# Recognition of a putative quinol monooxygenase by a nanobody

The target is a putative quinol monooxygenase from Actinomycetota: MTFICSARWTTTPDARDRVLDALMSLAAASRQEPGNLAYVVHVSDEDPGVLQIFENYVDEAAFDAHVASEHFQRWAVREAIPLLVTRERAFSRSVDAV

The starting binder is a nanobody of 118 residues: QVQLVETGGGLVQPGGSLKLSCAASGSHFHKTQDGWYRQAPGKQRELVATMTNGKPIKSEDSVKGRFTISRDNAKNTVYLQMNSLKPEDTAVYYCNADGNEYDESSYWGQGTQVTVSS

Co-folded model of the target and the binder:
Amino acid sequence: MTFICSARWTTTPDARDRVLDALMSLAAASRQEPGNLAYVVHVSDEDPGVLQIFENYVDEAAFDAHVASEHFQRWAVREAIPLLVTRERAFSRSVDAV
Amino acid sequence: QVQLVETGGGLVQPGGSLKLSCAASGSHFHKTQDGWYRQAPGKQRELVATMTNGKPIKSEDSVKGRFTISRDNAKNTVYLQMNSLKPEDTAVYYCNADGNEYDESSYWGQGTQVTVSS
């Protein structure tokens, strides 16, 4: 079983592109983490201001390392979060091999 | 929804101290990413201090050594101790805290005003 995080970041039209730019930098660095298996940024078909992230980690400790990382603190905490309307996360465990 | 309520702001002289509180309603979070942010008039909201899973990670250079973030898990409350306050620290201060899927999204409250003037 792997550790999965599904995130949803809601933006305003004015901030959406800046948040997406920060998220692209975050994604590139996150994919280099030894414990990251996948980091996929996707956009809601219903609302282009809603940015979604599928994250897959070897275990929960690998996710904890991701959140503590310099790139998360820089691109998520410093750059993106102050521009968000809301943010949500859901955690799950893989059932099959992905 | 998680409701965030910031308190503890006020008017203070340069060199003074304040302690801000951010009480969160809702369930206790297992994995937290807590931060204090501030917004001066005409400026964008900016990070002041951050804490991950109850451990302080970084204060921004402009407040380095003067501000300390902490958390009381029993009260579900995040604090910002502000010392050696300067006029440039004048802003509305906001907290932001992460939630899990069952506690809905977090959003910004109205904040608490800190004014540092002689």

The site has a helical part, which includes target residues E60, D64, V67, F72, Q73, V77, R78, I81 and P82, and a strand running from V85 to F91. The binder's CDR1, CDR2 and framework lie mainly against the helical part, while CDR3 meets the strand. Residues are numbered sequentially along each chain, not by an antibody scheme.

All structures and binding effects here are predicted by computation, not measured at the bench. Each mutant is made from, and compared with, the best design so far, called the reference. Edits are always in the binder.

1. With A97V in CDR3, the binder likely ranks alongside the reference, which is the starting design. Alanine only grazes target R87, and valine does the same, while binder S105 loses its contact with target E88. The added bulk seems to find nothing useful to touch, and the edit is not kept.

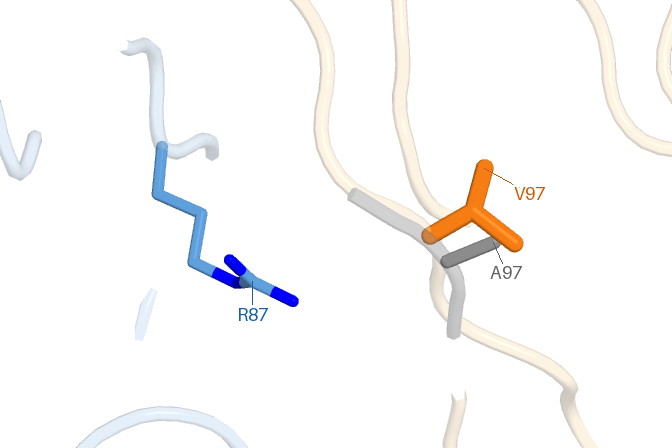
A97V beside target R87, with the old side chain gray, the new one orange and target residues blue. Each close-up shows one of several predicted models, with close polar atoms joined by dashes; the discussion ignores those that don't recur across predictions.

2. Binding under D98S in CDR3 is predicted to be impaired. The aspartate forms salt bridges with target R87 and R89, whereas the shorter, neutral serine hardly reaches either. Binder N96 also loses its hydrogen bond to R87. These arginines probably need a negatively charged partner.

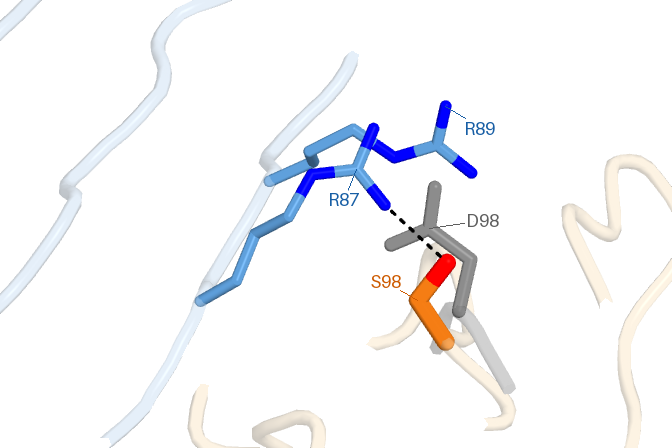
D98S with target R87 and R89.

3. With T50M in CDR2, the modelled binder appears to hold the target less tightly. A hydrogen bond to target Q73 gives way to contact with V77. Binder Q33 exchanges target Q73 and V77 for V67 and R87, and binder R45 leaves target P82. The long methionine may be hard to fit without disturbing its neighbors.

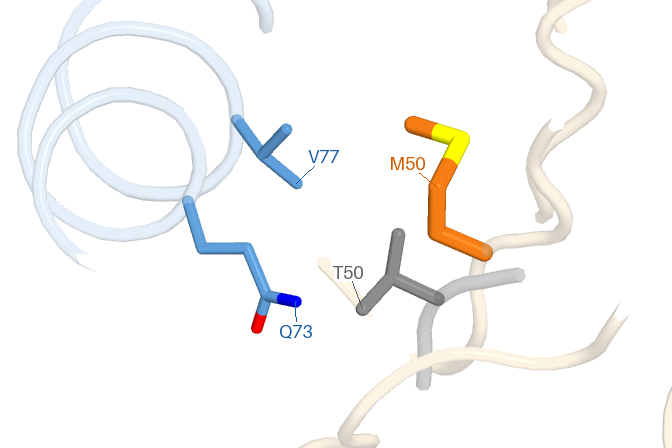
T50M with target Q73 and V77.

4. With T50V/Y107T, the binder is expected to rank level with the reference. Valine, close to threonine in shape, rests on target V77, and the hydrogen bonds from binder positions 33, 50 and 52 to target Q73 all disappear. In CDR3, T107 keeps the tyrosine's contact with target T86 and adds R87. Either the Q73 bonds are worth little or the new contacts offset them; neither edit is kept.

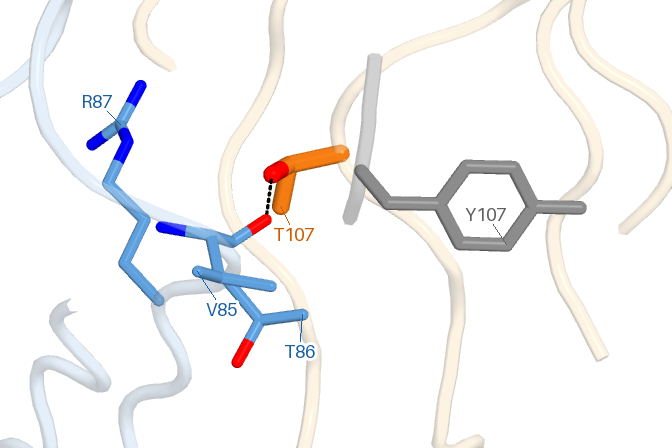
Y107T with target V85, T86 and R87.

5. Predicted binding is weakened under K31T/S105H. In CDR1, K31 lies against target F63 and forms salt bridges with E60 and D64, while threonine makes no lasting contact. In CDR3, histidine touches target E88 much as serine does. Binder T32 and E104 gain hydrogen bonds to target R89, though N96 loses its bond to R87. Removing the lysine's charge is a plausible cause, but the pair does not isolate it.

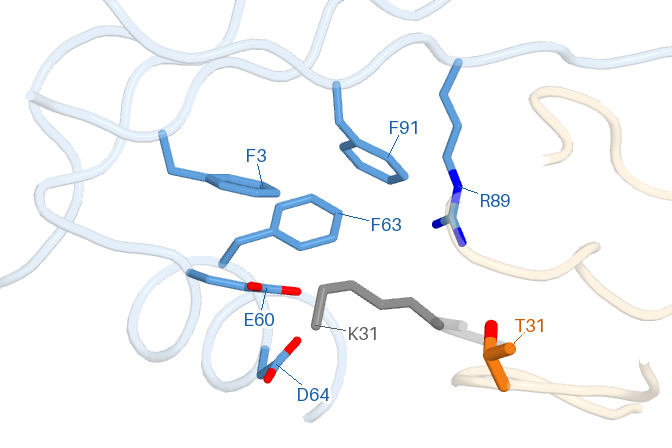
K31T with target residues including E60, F63 and D64.

6. With Q33A/N100F, the binder appears in the model to bind more loosely. Q33 of CDR1 sits against target F72 and V77 and hydrogen-bonds to Q73; alanine merely brushes V67. In CDR3, phenylalanine trades a faint contact with target R89 for an equally faint one with F91. The space vacated at position 33 may explain the loss, although N100F could contribute.

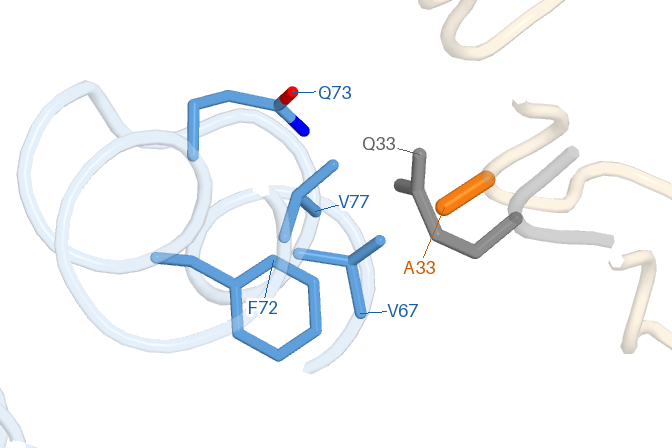
Q33A with target V67, F72, Q73 and V77.

7. With G99W/Y107F, both in CDR3, the binder likely ranks below the reference. W99 gains a backbone hydrogen bond to target R89, and F107 retains the contact with T86. Elsewhere, binder K31 leaves target F63 and binder N96 loses its bond to R87. A bulky residue in place of glycine may reshape the loop, but the two effects cannot be separated.

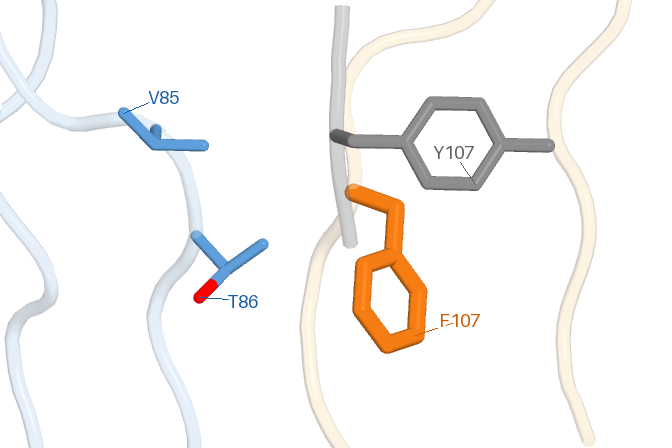
Y107F with target V85 and T86.

8. Binding under T50I is computed to be severely impaired. Threonine hydrogen-bonds to target Q73, but the isoleucine mutant has no reliable bound structure from which to read contacts. Since valine is tolerated in mutant 4 and methionine is not in mutant 3, size is a likelier problem than loss of the hydroxyl.

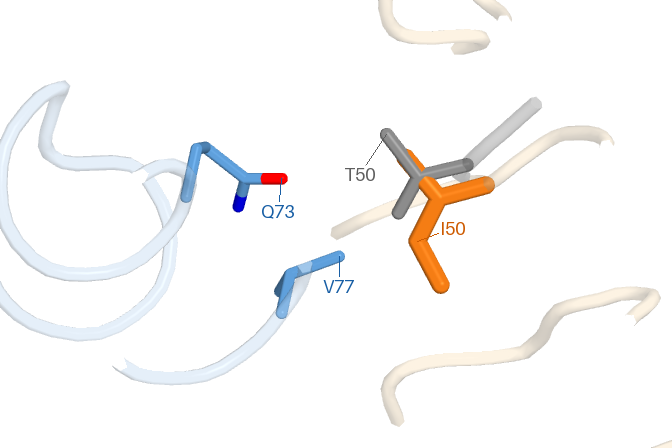
T50I with target Q73 and V77.

9. With Q33M, the binder is predicted to bind less tightly. Methionine keeps the contact with target V77 but gives up F72 and the hydrogen bond to Q73. Binder T50 gains contact with V77, while binder T52 loses its Q73 bond and S105 leaves target E88. A flexible nonpolar chain of similar length does not seem to substitute for glutamine here.

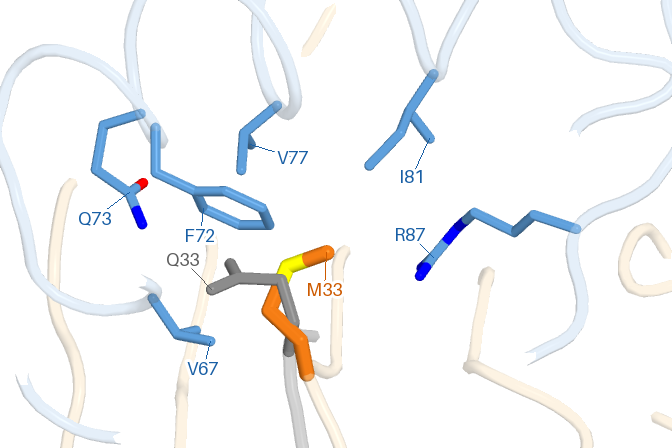
Q33M with target residues including F72, Q73 and V77.

10. With G99A/E101V in CDR3, the expected rank falls below the reference. Position 99 still only skims target R89. V101, unlike the loosely placed glutamate, settles against target E88, R89 and A90 and bonds backbone to backbone with R89. However, binder D98 loses its salt bridge to R87 and its packing against R89, and binder W108 leaves target P82. These losses may outweigh the local gain.

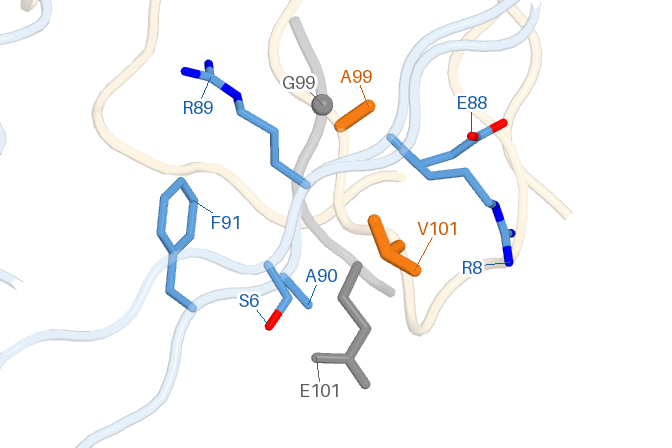
G99A/E101V with target residues including E88, R89, A90 and F91.

11. Modelled binding under T52K in CDR2 is greatly impaired. Threonine touches target V67 and hydrogen-bonds to Q73, whereas the lysine mutant cannot be placed on the target with confidence. A long, charged chain may be unsuited to this partly nonpolar spot, though no contacts are available to confirm it.

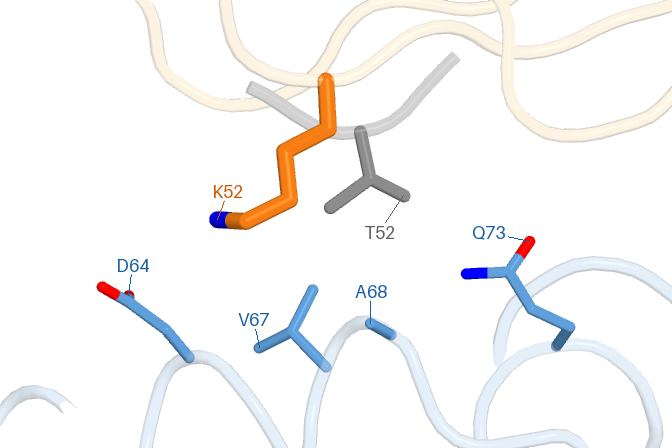
T52K with target D64, V67, A68 and Q73.

12. With S106G in CDR3, the binder appears, by prediction, to bind far less tightly. Serine makes only slight contact with target V85, T86 and R87, and the mutant yields no dependable complex. Such light contacts do not explain so large a loss. Glycine may make this stretch too flexible to lie along the target strand.

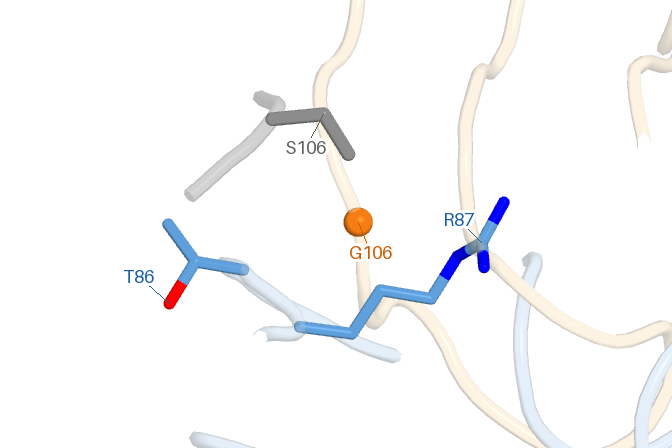
S106G, laid onto the earlier design's pose, with target T86 and R87.

13. With T52I/N53I in CDR2, the binder likely ranks about equal to the reference. I52 lacks the bond to target Q73 and only grazes that residue, V67 and A68. I53 gives up a marginal contact with D64. Binder Q33 loses target F72 and Q73, and binder N96 loses its bond to R87. The contacts do not explain why so much loss is tolerated, and the edits are not kept.

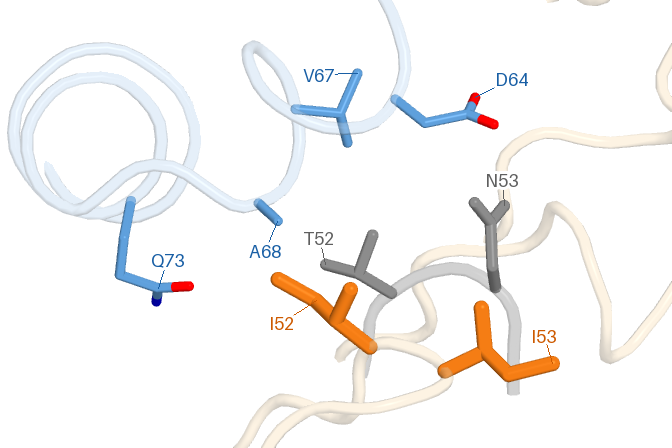
T52I/N53I with target D64, V67, A68 and Q73.

14. Binding under D103G in CDR3 is predicted to be improved. The aspartate has no persistent target contact, while glycine comes just within reach of target E88, and binder S105 gains a hydrogen bond to that glutamate. Removing a negative charge near E88, or freeing the backbone, may let the loop approach the strand. This mutant becomes the reference.

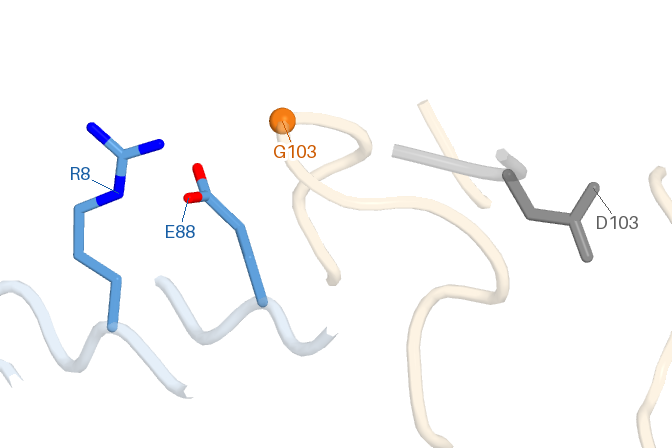
D103G, with the old binder laid onto the new pose, beside target R8 and E88.

15. With T32I/S106L, the modelled binder appears to grip the target less well. Position 32 in CDR1 remains at the edge of target R89. S106 in the new reference bonds backbone to backbone with target R87; leucine preserves this and adds a backbone bond to T86. Nothing in these contacts accounts for the decline, which could come from either edit.

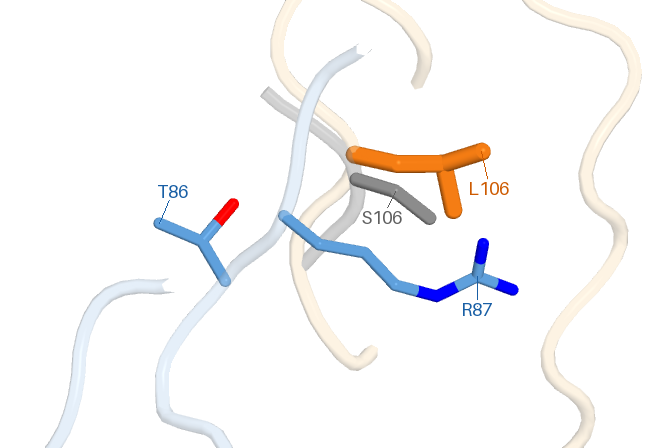
S106L with target T86 and R87.

16. With Y102N in CDR3, the binder is expected to rank above the reference. Asparagine keeps the tyrosine's contact with target A90 and adds a hydrogen bond to the backbone of F91. Binder G103 also gains a backbone bond with target R89. A short amide probably suits the exposed polar groups of the strand better than a large ring does. The edit joins D103G in the reference.

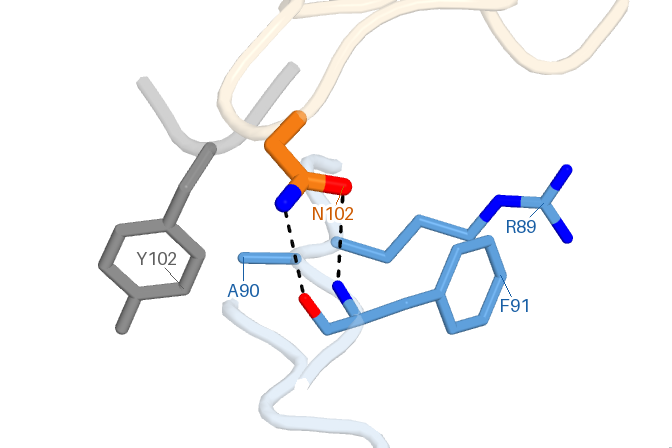
Y102N, with the old binder laid onto the new pose, beside target R89, A90 and F91.

17. Predicted binding is preserved under T52V. Valine lies against target V67 and A68 as threonine does, but cannot hydrogen-bond to Q73. Binder Q33 also loses F72 and Q73. Together with mutants 11 and 13, this suggests that position 52 needs a compact, branched side chain more than a hydroxyl. The reference stays unchanged.

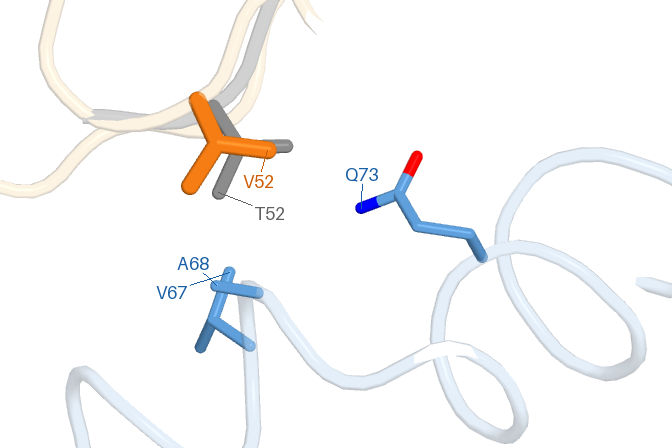
T52V with target V67, A68 and Q73.

18. With F29G/Q33L in CDR1, the binder appears in the model to bind more tightly. Neither residue at position 29 makes sustained target contact. L33 keeps target F72, gives up V77 and Q73, and gains a backbone hydrogen bond to R87. Binder T50 loses its Q73 bond, and D98 its packing against target R89. Leucine may fit beside F72 better than alanine or methionine, but F29G could also act through loop shape. Both edits enter the reference.

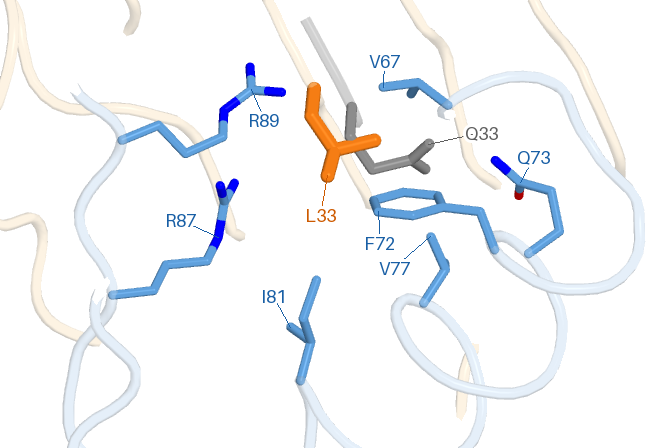
Q33L with target residues including F72, Q73, V77 and R87.

19. With D98Q, the binder likely ranks far below the reference. Glutamine lies against target R87 and R89 and hydrogen-bonds to R87, and binder N100 gains contact with target F91, but the salt bridges are gone. As with serine in mutant 2, a neutral polar group seems unable to replace the charge. The aspartate is retained.

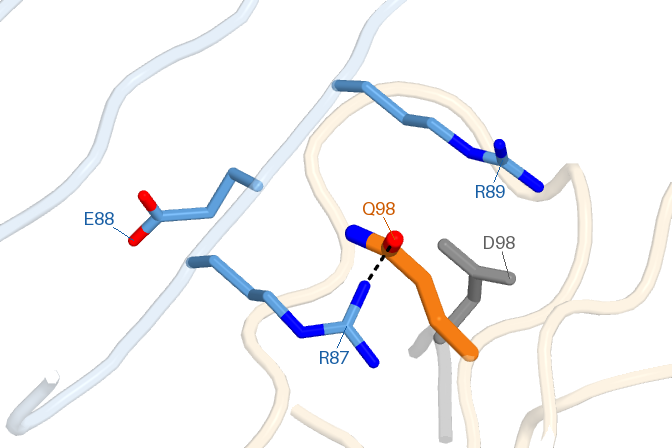
D98Q with target R87, E88 and R89.

The best design overall is mutant 18, which carries F29G/Q33L/Y102N/D103G. It is predicted to bind far better than the start, with a confidently modelled interface.

Its sequence is: QVQLVETGGGLVQPGGSLKLSCAASGSHGHKTLDGWYRQAPGKQRELVATMTNGKPIKSEDSVKGRFTISRDNAKNTVYLQMNSLKPEDTAVYYCNADGNENGESSYWGQGTQVTVSS

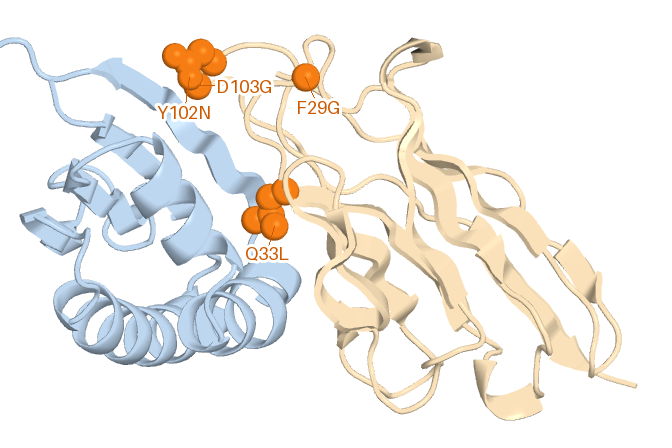
The final complex, with the target pale blue, the binder pale orange and side chains that differ from the start as orange spheres.

For this target, the predictions favor matched charges, most clearly an aspartate at binder position 98 facing target R87 and R89. Neutral replacements fare worse, even when they add contacts. Binder K31 pairs with target E60 and D64, and binder E60 with target R78, although the lysine is changed only in a double mutant and the glutamate never.

Along the target strand, the predictions favor a CDR3 that offers hydrogen bonds: N102 to the F91 backbone, G103 to R89, S105 to E88, and the S106 backbone to T86 and R87. Glycine is preferred to aspartate at 103 but is best avoided at 106. Both double mutants that replace G99 rank lower.

On the helical part, the favored side chains are modest in size and need not bond to target Q73. Leucine at binder position 33, together with G29, serves beside target F72. Threonine or valine suits positions 50 and 52, against target V77 and V67; methionine or isoleucine at 50 and lysine at 52 are to be avoided. The binder's framework residues Y37, R45, L47 and W108, none of them varied, complete the modelled interface with large side chains over target V77, R78, I81 and P82.